Edits to a minibinder against Pas23

The target is Pas23: MPLGTPVDPAFVLGTREHAERLTEGRHAGVQAALQWLAFSHLPEDLQRFSRPFYQTAAELLIEITVDSPELTTALNSLVEAKDWAVRAGIRAKHGRPGPVARPATVVNPPLFEEPGQ

The starting binder is a 94-residue miniprotein: VLTKERVLAAIDRLLARSPQFSEEQVEALRQMKAILEEAEDFSAENYSPDDPDRARVRLPDKGVYIYASKGVVFLFLRRPDGDFVSLAAELEAQ

Predicted starting complex, target first:
């Protein structure tokens, strides 16, 4: 009598399931970053802008087998770059800017002009 | 232990389910199968003391990268344009 889970779903690059299985047993920060890079749930015409970032992340995880804060930071930088690339793709498709995601910049009360001169 | 035979068996199982994959994915599986059948330098590296099933095989001159962990094998083919095609399957438990 078979006792194991049936061998059933193929896991395809860019799905959340592929990301979950690829990072099983890795540090939680690594797991979270690859989940953010999954793209199969995006509209089909936007997936092409996200796909390269997932591919790069997967290659890094194949090559860098020891987790570290540096690896998590590299993967999170890819997440940020992916968000900008998708916004740029939306602009190119629609001829207007998508919502702006600015790099982490300290935005204090507006300094529209040099204060007081 | 990740062997060539186990990887080829996983590819054959995916090919048997090919109607659910794109033509690009099926072609990638066929190419990886042909590459692995002719490879004389297949060598799996086990690299985790915490997971002895964690292994990888790299054939970079052929664009083939294989990663196995916890009973799953990931098959990556880098095409000449730099794009990866990747599928994963459970390794047969036997």
């Amino acid at each position: 009598m078979p006792l194991g889970t049936p061998v059933d779903p193929a896991f395809v690059l860019g799905t959340r399931e592929h990301a979950e299985r690829l990072t099983e047993g890795r540090h939680a920060g690594v797991q979270a970053a690859l989940q953010w890079l999954a793209f199969s749930h995006l509209p089909e015409d936007l997936q092409r802008f996200s796909r390269p970032f997932y591919q790069t992340a997967a290659e890094l995880l194949i090559e860098i087998t020891v987790d570290s804060p540096e690896l998590t930071t590299a993967l999170n930088s890819l997440v940020e770059a992916k968000d900008w690339a998708v916004r740029a793709g939306i602009r190119a498709k629609h001829g207007r800017p998508g919502p702006v995601a600015r790099p982490a910049t300290v935005v204090n009360p507006p300094l529209f002009e040099e204060p007081g001169q | 232990v990740l062997t060539k035979e186990r990887v080829l068996a996983a590819i054959d199982r995916l090919l048997a389910r090919s109607p659910q994959f794109s033509e690009e994915q099926v072609e990638a599986l066929r190419q990886m199968k042909a590459i692995l059948e002719e490879a004389e330098d297949f060598s799996a590296e086990n690299y985790s003391p915490d997971d002895p099933d964690r292994a990888r095989v790299r054939l970079p001159d052929k664009g083939v990268y294989i990663y196995a962990s916890k009973g799953v094998v990931f098959l990556f083919l880098r095409r000449p344009d730099g794009d990866f095609v990747s599928l994963a399957a459970e390794l047969e438990a036997q």

All structures and binding effects here are computed, and none has been tested experimentally.

The E90P mutant is predicted to be a far worse Pas23 binder than the starting design, which remains the current lead. On the binder's fourth strand, E90 lies against target V7 and forms a salt bridge with R21. Proline removes the charge and the backbone NH, and either loss might explain why no reliable complex emerges.

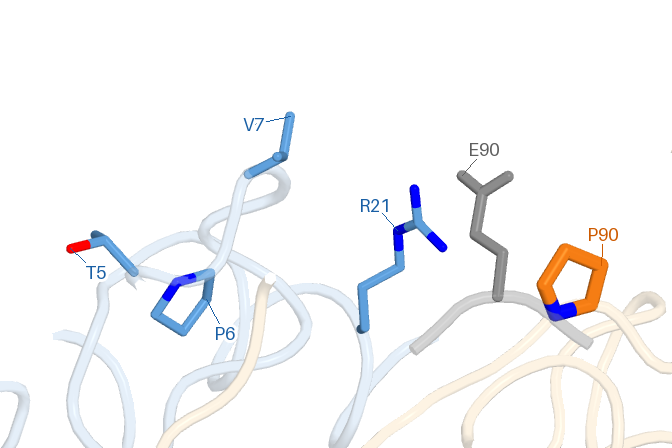
E90P near target V7 and R21, with the old side chain gray, the new one orange and target residues blue. Dashes in these pictures mark polar contacts in a single prediction; some don't hold up in repeat predictions, and the text doesn't count them.

The F74H/F84L mutant should bind less avidly than the current lead. Binder F74, on the third strand, rests on the target helix bearing H18, R21 and L22, while F84, on the fourth, covers target Q55 and E59. Polar histidine may suit the first patch poorly, but the docking is uncertain and the edits cannot be separated.

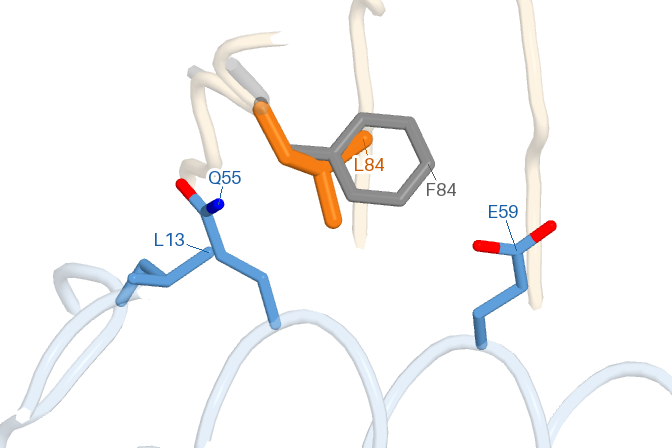
F84L, overlaid on the earlier pose, with target L13, Q55 and E59.

With S69N/A93P, the current lead is expected to be roughly matched. On the second strand, N69 hydrogen-bonds to the backbone of target R21, L22 and E24, where serine had no steady partner. Loop position 93 makes no lasting contact either way. Binder D83 gains packing on target Q55 while E90 loses it on V7. The new bonds bring no evident gain, and neither edit is kept.

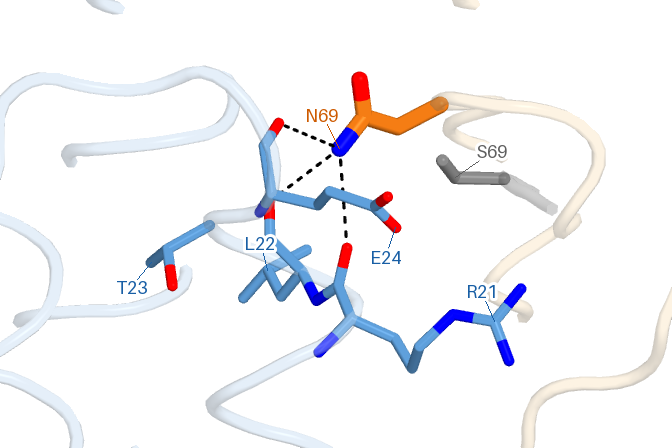
S69N with target R21, L22, T23 and E24.

Edited to K70Y/A88F, the binder is predicted to hold Pas23 far less strongly. Its loop residue K70 lies against target E24, and A88, on the fourth strand, pairs backbone to backbone with target F11. Losing a positive charge beside glutamate, or crowding that pairing with a ring, could account for the unsettled docking.

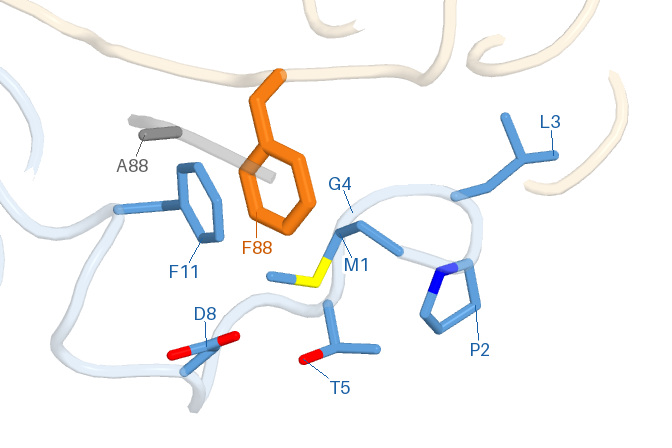
A88F with the target's N-terminal residues, D8 and F11.

The S48D/V72W/S86G mutant is modelled as a far better binder and becomes the current lead. On the third strand, V72 reached only target R21, whereas the broad indole of W72 also meets F11. G86 gives up serine's packing on target L13 and hydrogen bond to H18 but preserves the backbone pairing with L13. Loop position 48 has no steady contact before or after, and binder E90 slips off target V7. Tryptophan is the tempting explanation, though it is not isolated.

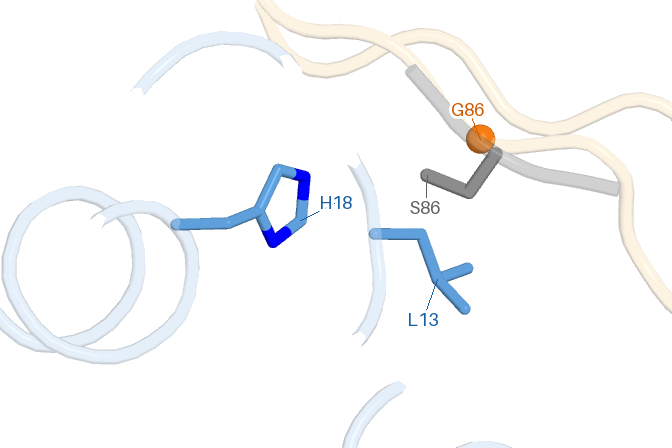
S86G with target L13 and H18.

The Q25I/R54L/F74M mutant should bind far less avidly than the current lead. Binder Q25, in the second helix, only grazes target V12, but loop residue R54 hydrogen-bonds to the backbone of target T65, which a leucine side chain cannot do. Methionine also replaces the flat ring over target H18, R21 and L22. No convincing complex forms, and any of these edits could be responsible.

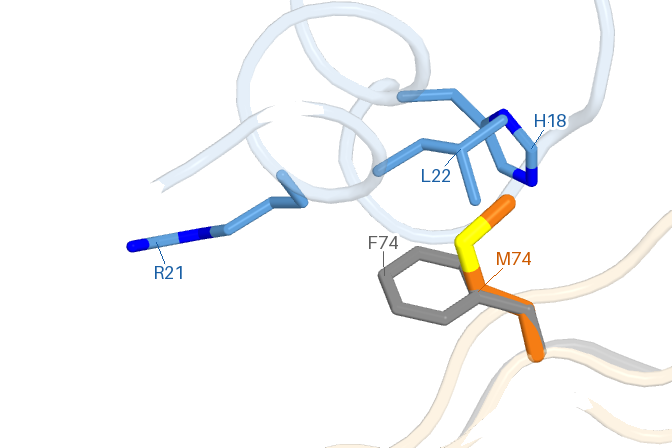
F74M, overlaid on the earlier pose, with target H18, R21 and L22.

Against F84W/L87P, the current lead is predicted to remain much the better binder. Its F84 packs on target Q55 and E59, with backbone hydrogen bonds to R51 and Q55, and tryptophan may be too large there. Binder L87 hardly meets the target, but it sits between the residues pairing with target L13 and F11, where proline would probably distort the strand.

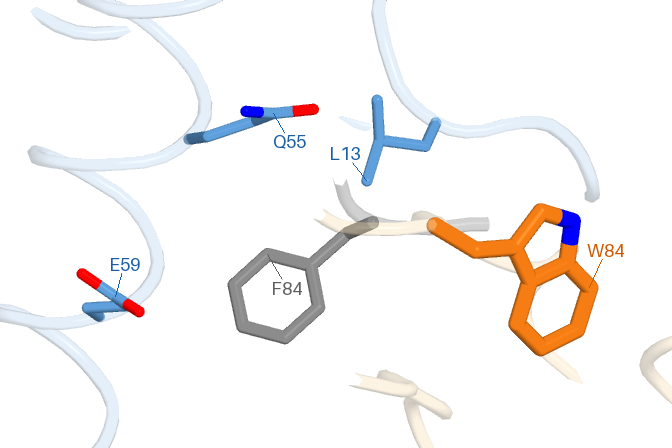
F84W, overlaid on the earlier pose, with target L13, Q55 and E59.

With R17Q/R54M/L87A, binding is expected to be far weaker. Binder R17, in the first helix, lies on target F11, and glutamine has less reach. Methionine at 54 relieves a like-charge approach to target R26 but cannot make arginine's hydrogen bond to T65, while alanine trims a marginal contact at 87. The model gives no dependable pose to apportion the blame.

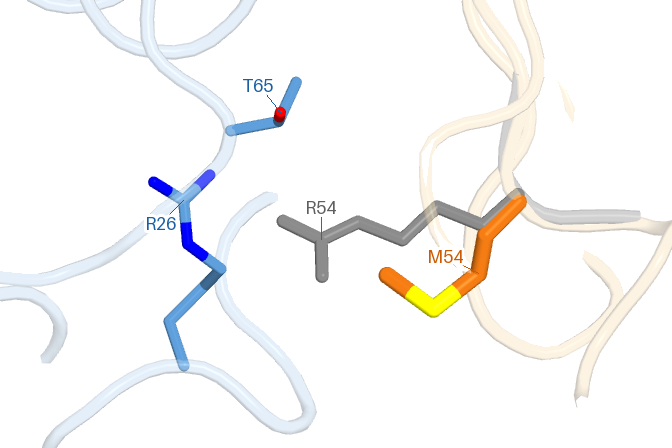
R54M, overlaid on the earlier pose, with target R26 and T65.

The W72V/F84I mutant is computed to be a far worse binder than the current lead. Valine keeps target R21 but loses F11. The beta-branched I84 holds on to target Q55 but loses the packing on E59 and the backbone bond to R51. Both sites shed contacts, which fits a role for W72 without proving it.

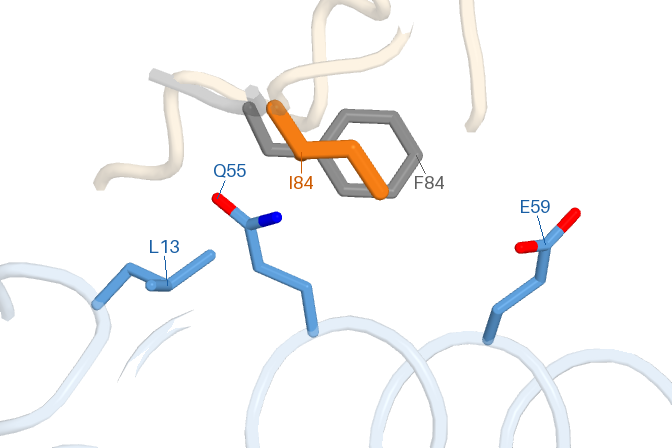
F84I with target L13, Q55 and E59.

The W72I/F76W mutant should bind much less avidly. Isoleucine lacks the indole's breadth at 72, while binder F76, on the third strand, already fits among target L13, H18, A58 and I62. A larger ring may overfill that mostly hydrophobic pocket, though the placement is too uncertain to tell.

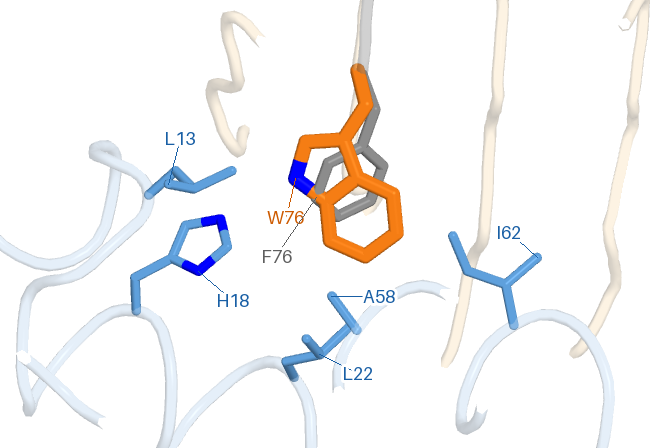
F76W, overlaid on the earlier pose, with target L13, H18, L22, A58 and I62.

Compared with F21L/G86L, the current lead is predicted to bind far better. Its loop residue F21 covers target F11 and V12, and leucine offers less surface. At 86, where serine and glycine both allow backbone pairing with target L13, leucine may push the chains apart. The mutant finds no trustworthy binding mode.

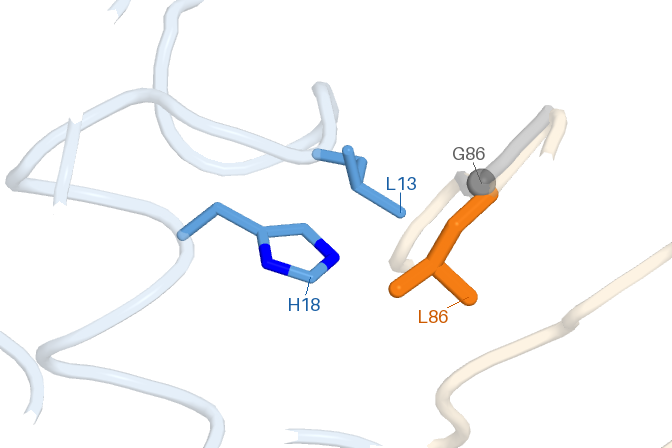
G86L, overlaid on the earlier pose, with target L13 and H18.

Edited to Y47P/A89I, the binder is expected to bind more strongly, and this becomes the current lead. Proline packs on target T65 as tyrosine did, and may stiffen its loop. On the fourth strand, I89 brushes target D8, P9 and A10 where alanine brushed F11. Binder R56 and F76 both lose packing on target I62, so the contacts do not readily explain the gain.

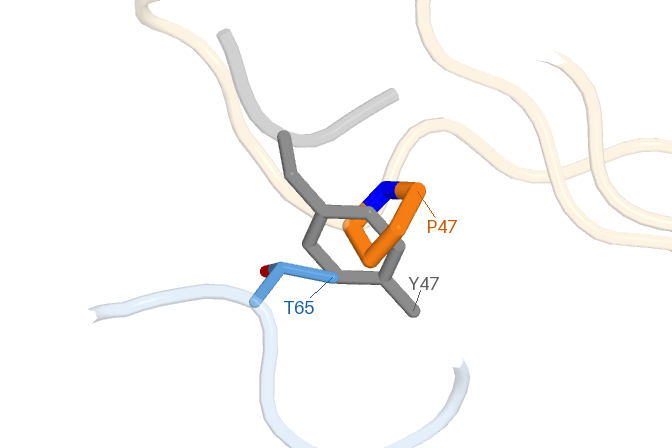
Y47P with target T65.

The D83Q mutant is modelled as about as good a binder as the current lead. On the fourth strand, D83 only skims target R51 and Q55. The longer, neutral glutamine packs on R51, and binder G82 gains a backbone hydrogen bond to Q55. These additions seem to matter little, and aspartate stays.

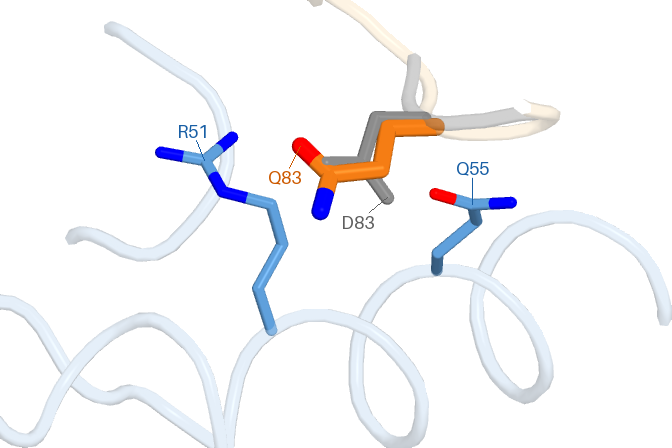
D83Q with target R51 and Q55.

The A88L mutant should bind far less avidly than the current lead. Alanine pairs with target F11 through its backbone, and with leucine the complex is no longer well defined. This single edit, echoing the mutant carrying A88F, suggests there is little room beside the paired strands.

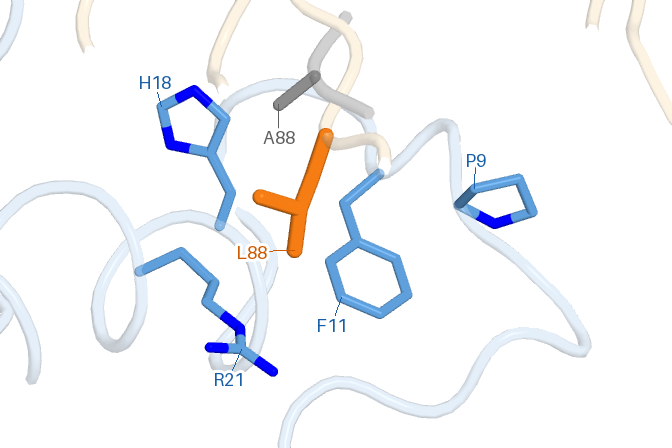
A88L with target P9, F11, H18 and R21.

Set against P47L/R54W, the current lead is expected to stay far ahead as a binder. Its P47 and R54 both rest on target T65. Leucine frees the loop backbone and tryptophan puts a rigid ring in place of a flexible chain, and the docking becomes doubtful. Removing the like charge near target R26 again brings no visible benefit, although R54 has not been changed alone.

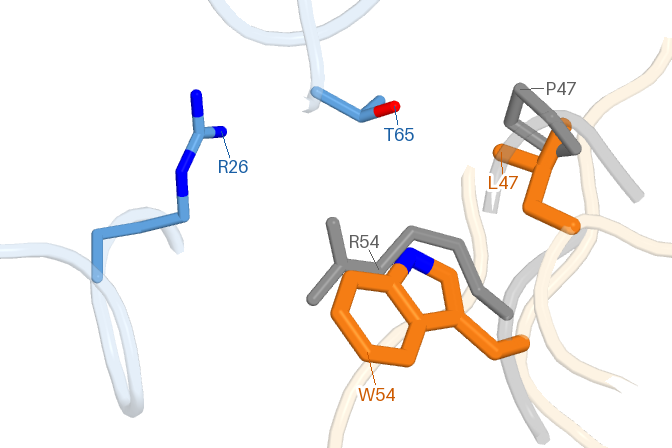
P47L/R54W, overlaid on the earlier pose, with target R26 and T65.

With L14D/F76Y, the binder is predicted to bind far less strongly. Its L14 scarcely reaches target A10, so aspartate may instead unsettle the binder's own first helix. F76 packs on target L13 and H18, where tyrosine's hydroxyl might be buried without a partner. Lacking a reliable pose, both ideas are conjecture.

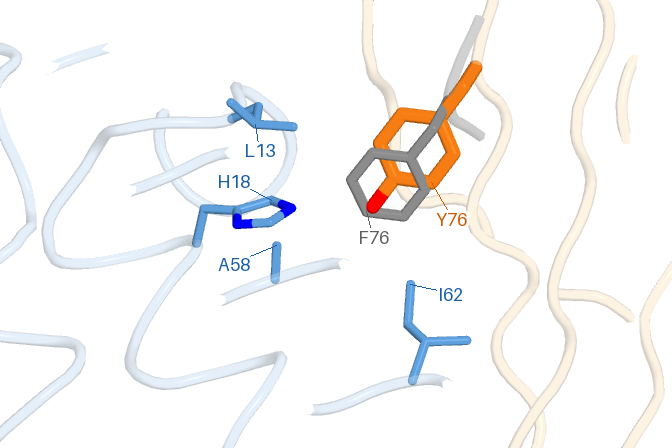
F76Y with target L13, H18, A58 and I62.

The F84L mutant is computed to be a better binder and becomes the current lead. Leucine keeps phenylalanine's packing on target Q55 and E59 and the backbone bonds to R51 and Q55, and adds packing on L13. Binder F76 regains target I62, and D83 forms a salt bridge with target R51. Leucine's shape apparently lets this region seat better. That casts suspicion on F74H in the earlier F74H/F84L pair, though the background differed.

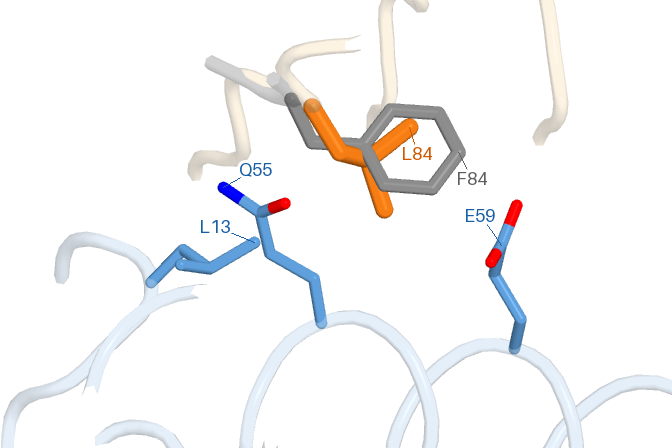
F84L with target L13, Q55 and E59.

The best design overall carries Y47P/S48D/V72W/F84L/S86G/A89I and is predicted to bind far better than the start, with a confidently modelled interface: VLTKERVLAAIDRLLARSPQFSEEQVEALRQMKAILEEAEDFSAENPDPDDPDRARVRLPDKGVYIYASKGWVFLFLRRPDGDLVGLAIELEAQ

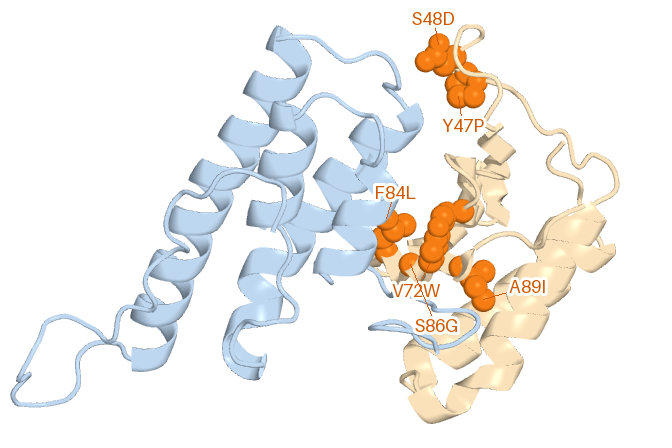
The final complex, with Pas23 pale blue, the binder pale orange and side chains that differ from the start as orange spheres.

For Pas23, the predictions favor a binder strand that pairs with the backbone of target F11 and L13, using small residues at binder positions 88 and 86. Beside it they favor close-fitting hydrophobic side chains: W72 over target P9, F11 and R21, F74 on H18, R21 and L22, F76 among L13, H18, A58 and I62, and L84 against L13, Q55 and E59. Around these, the best model pairs binder R13, R58, R78 and D83 with the oppositely charged target D8, E63, E59 and R51, and rests P47 and R54 on target T65.

The clearest things to avoid are bulk at 88 and proline at 90. On the weaker evidence of combined edits, the models also disfavor proline at 87, leucine at 86, larger rings at 76 or 84, and replacing W72, F74 or R54. Extra polar contacts at the rim, as at 69 and 83, bring no predicted advantage.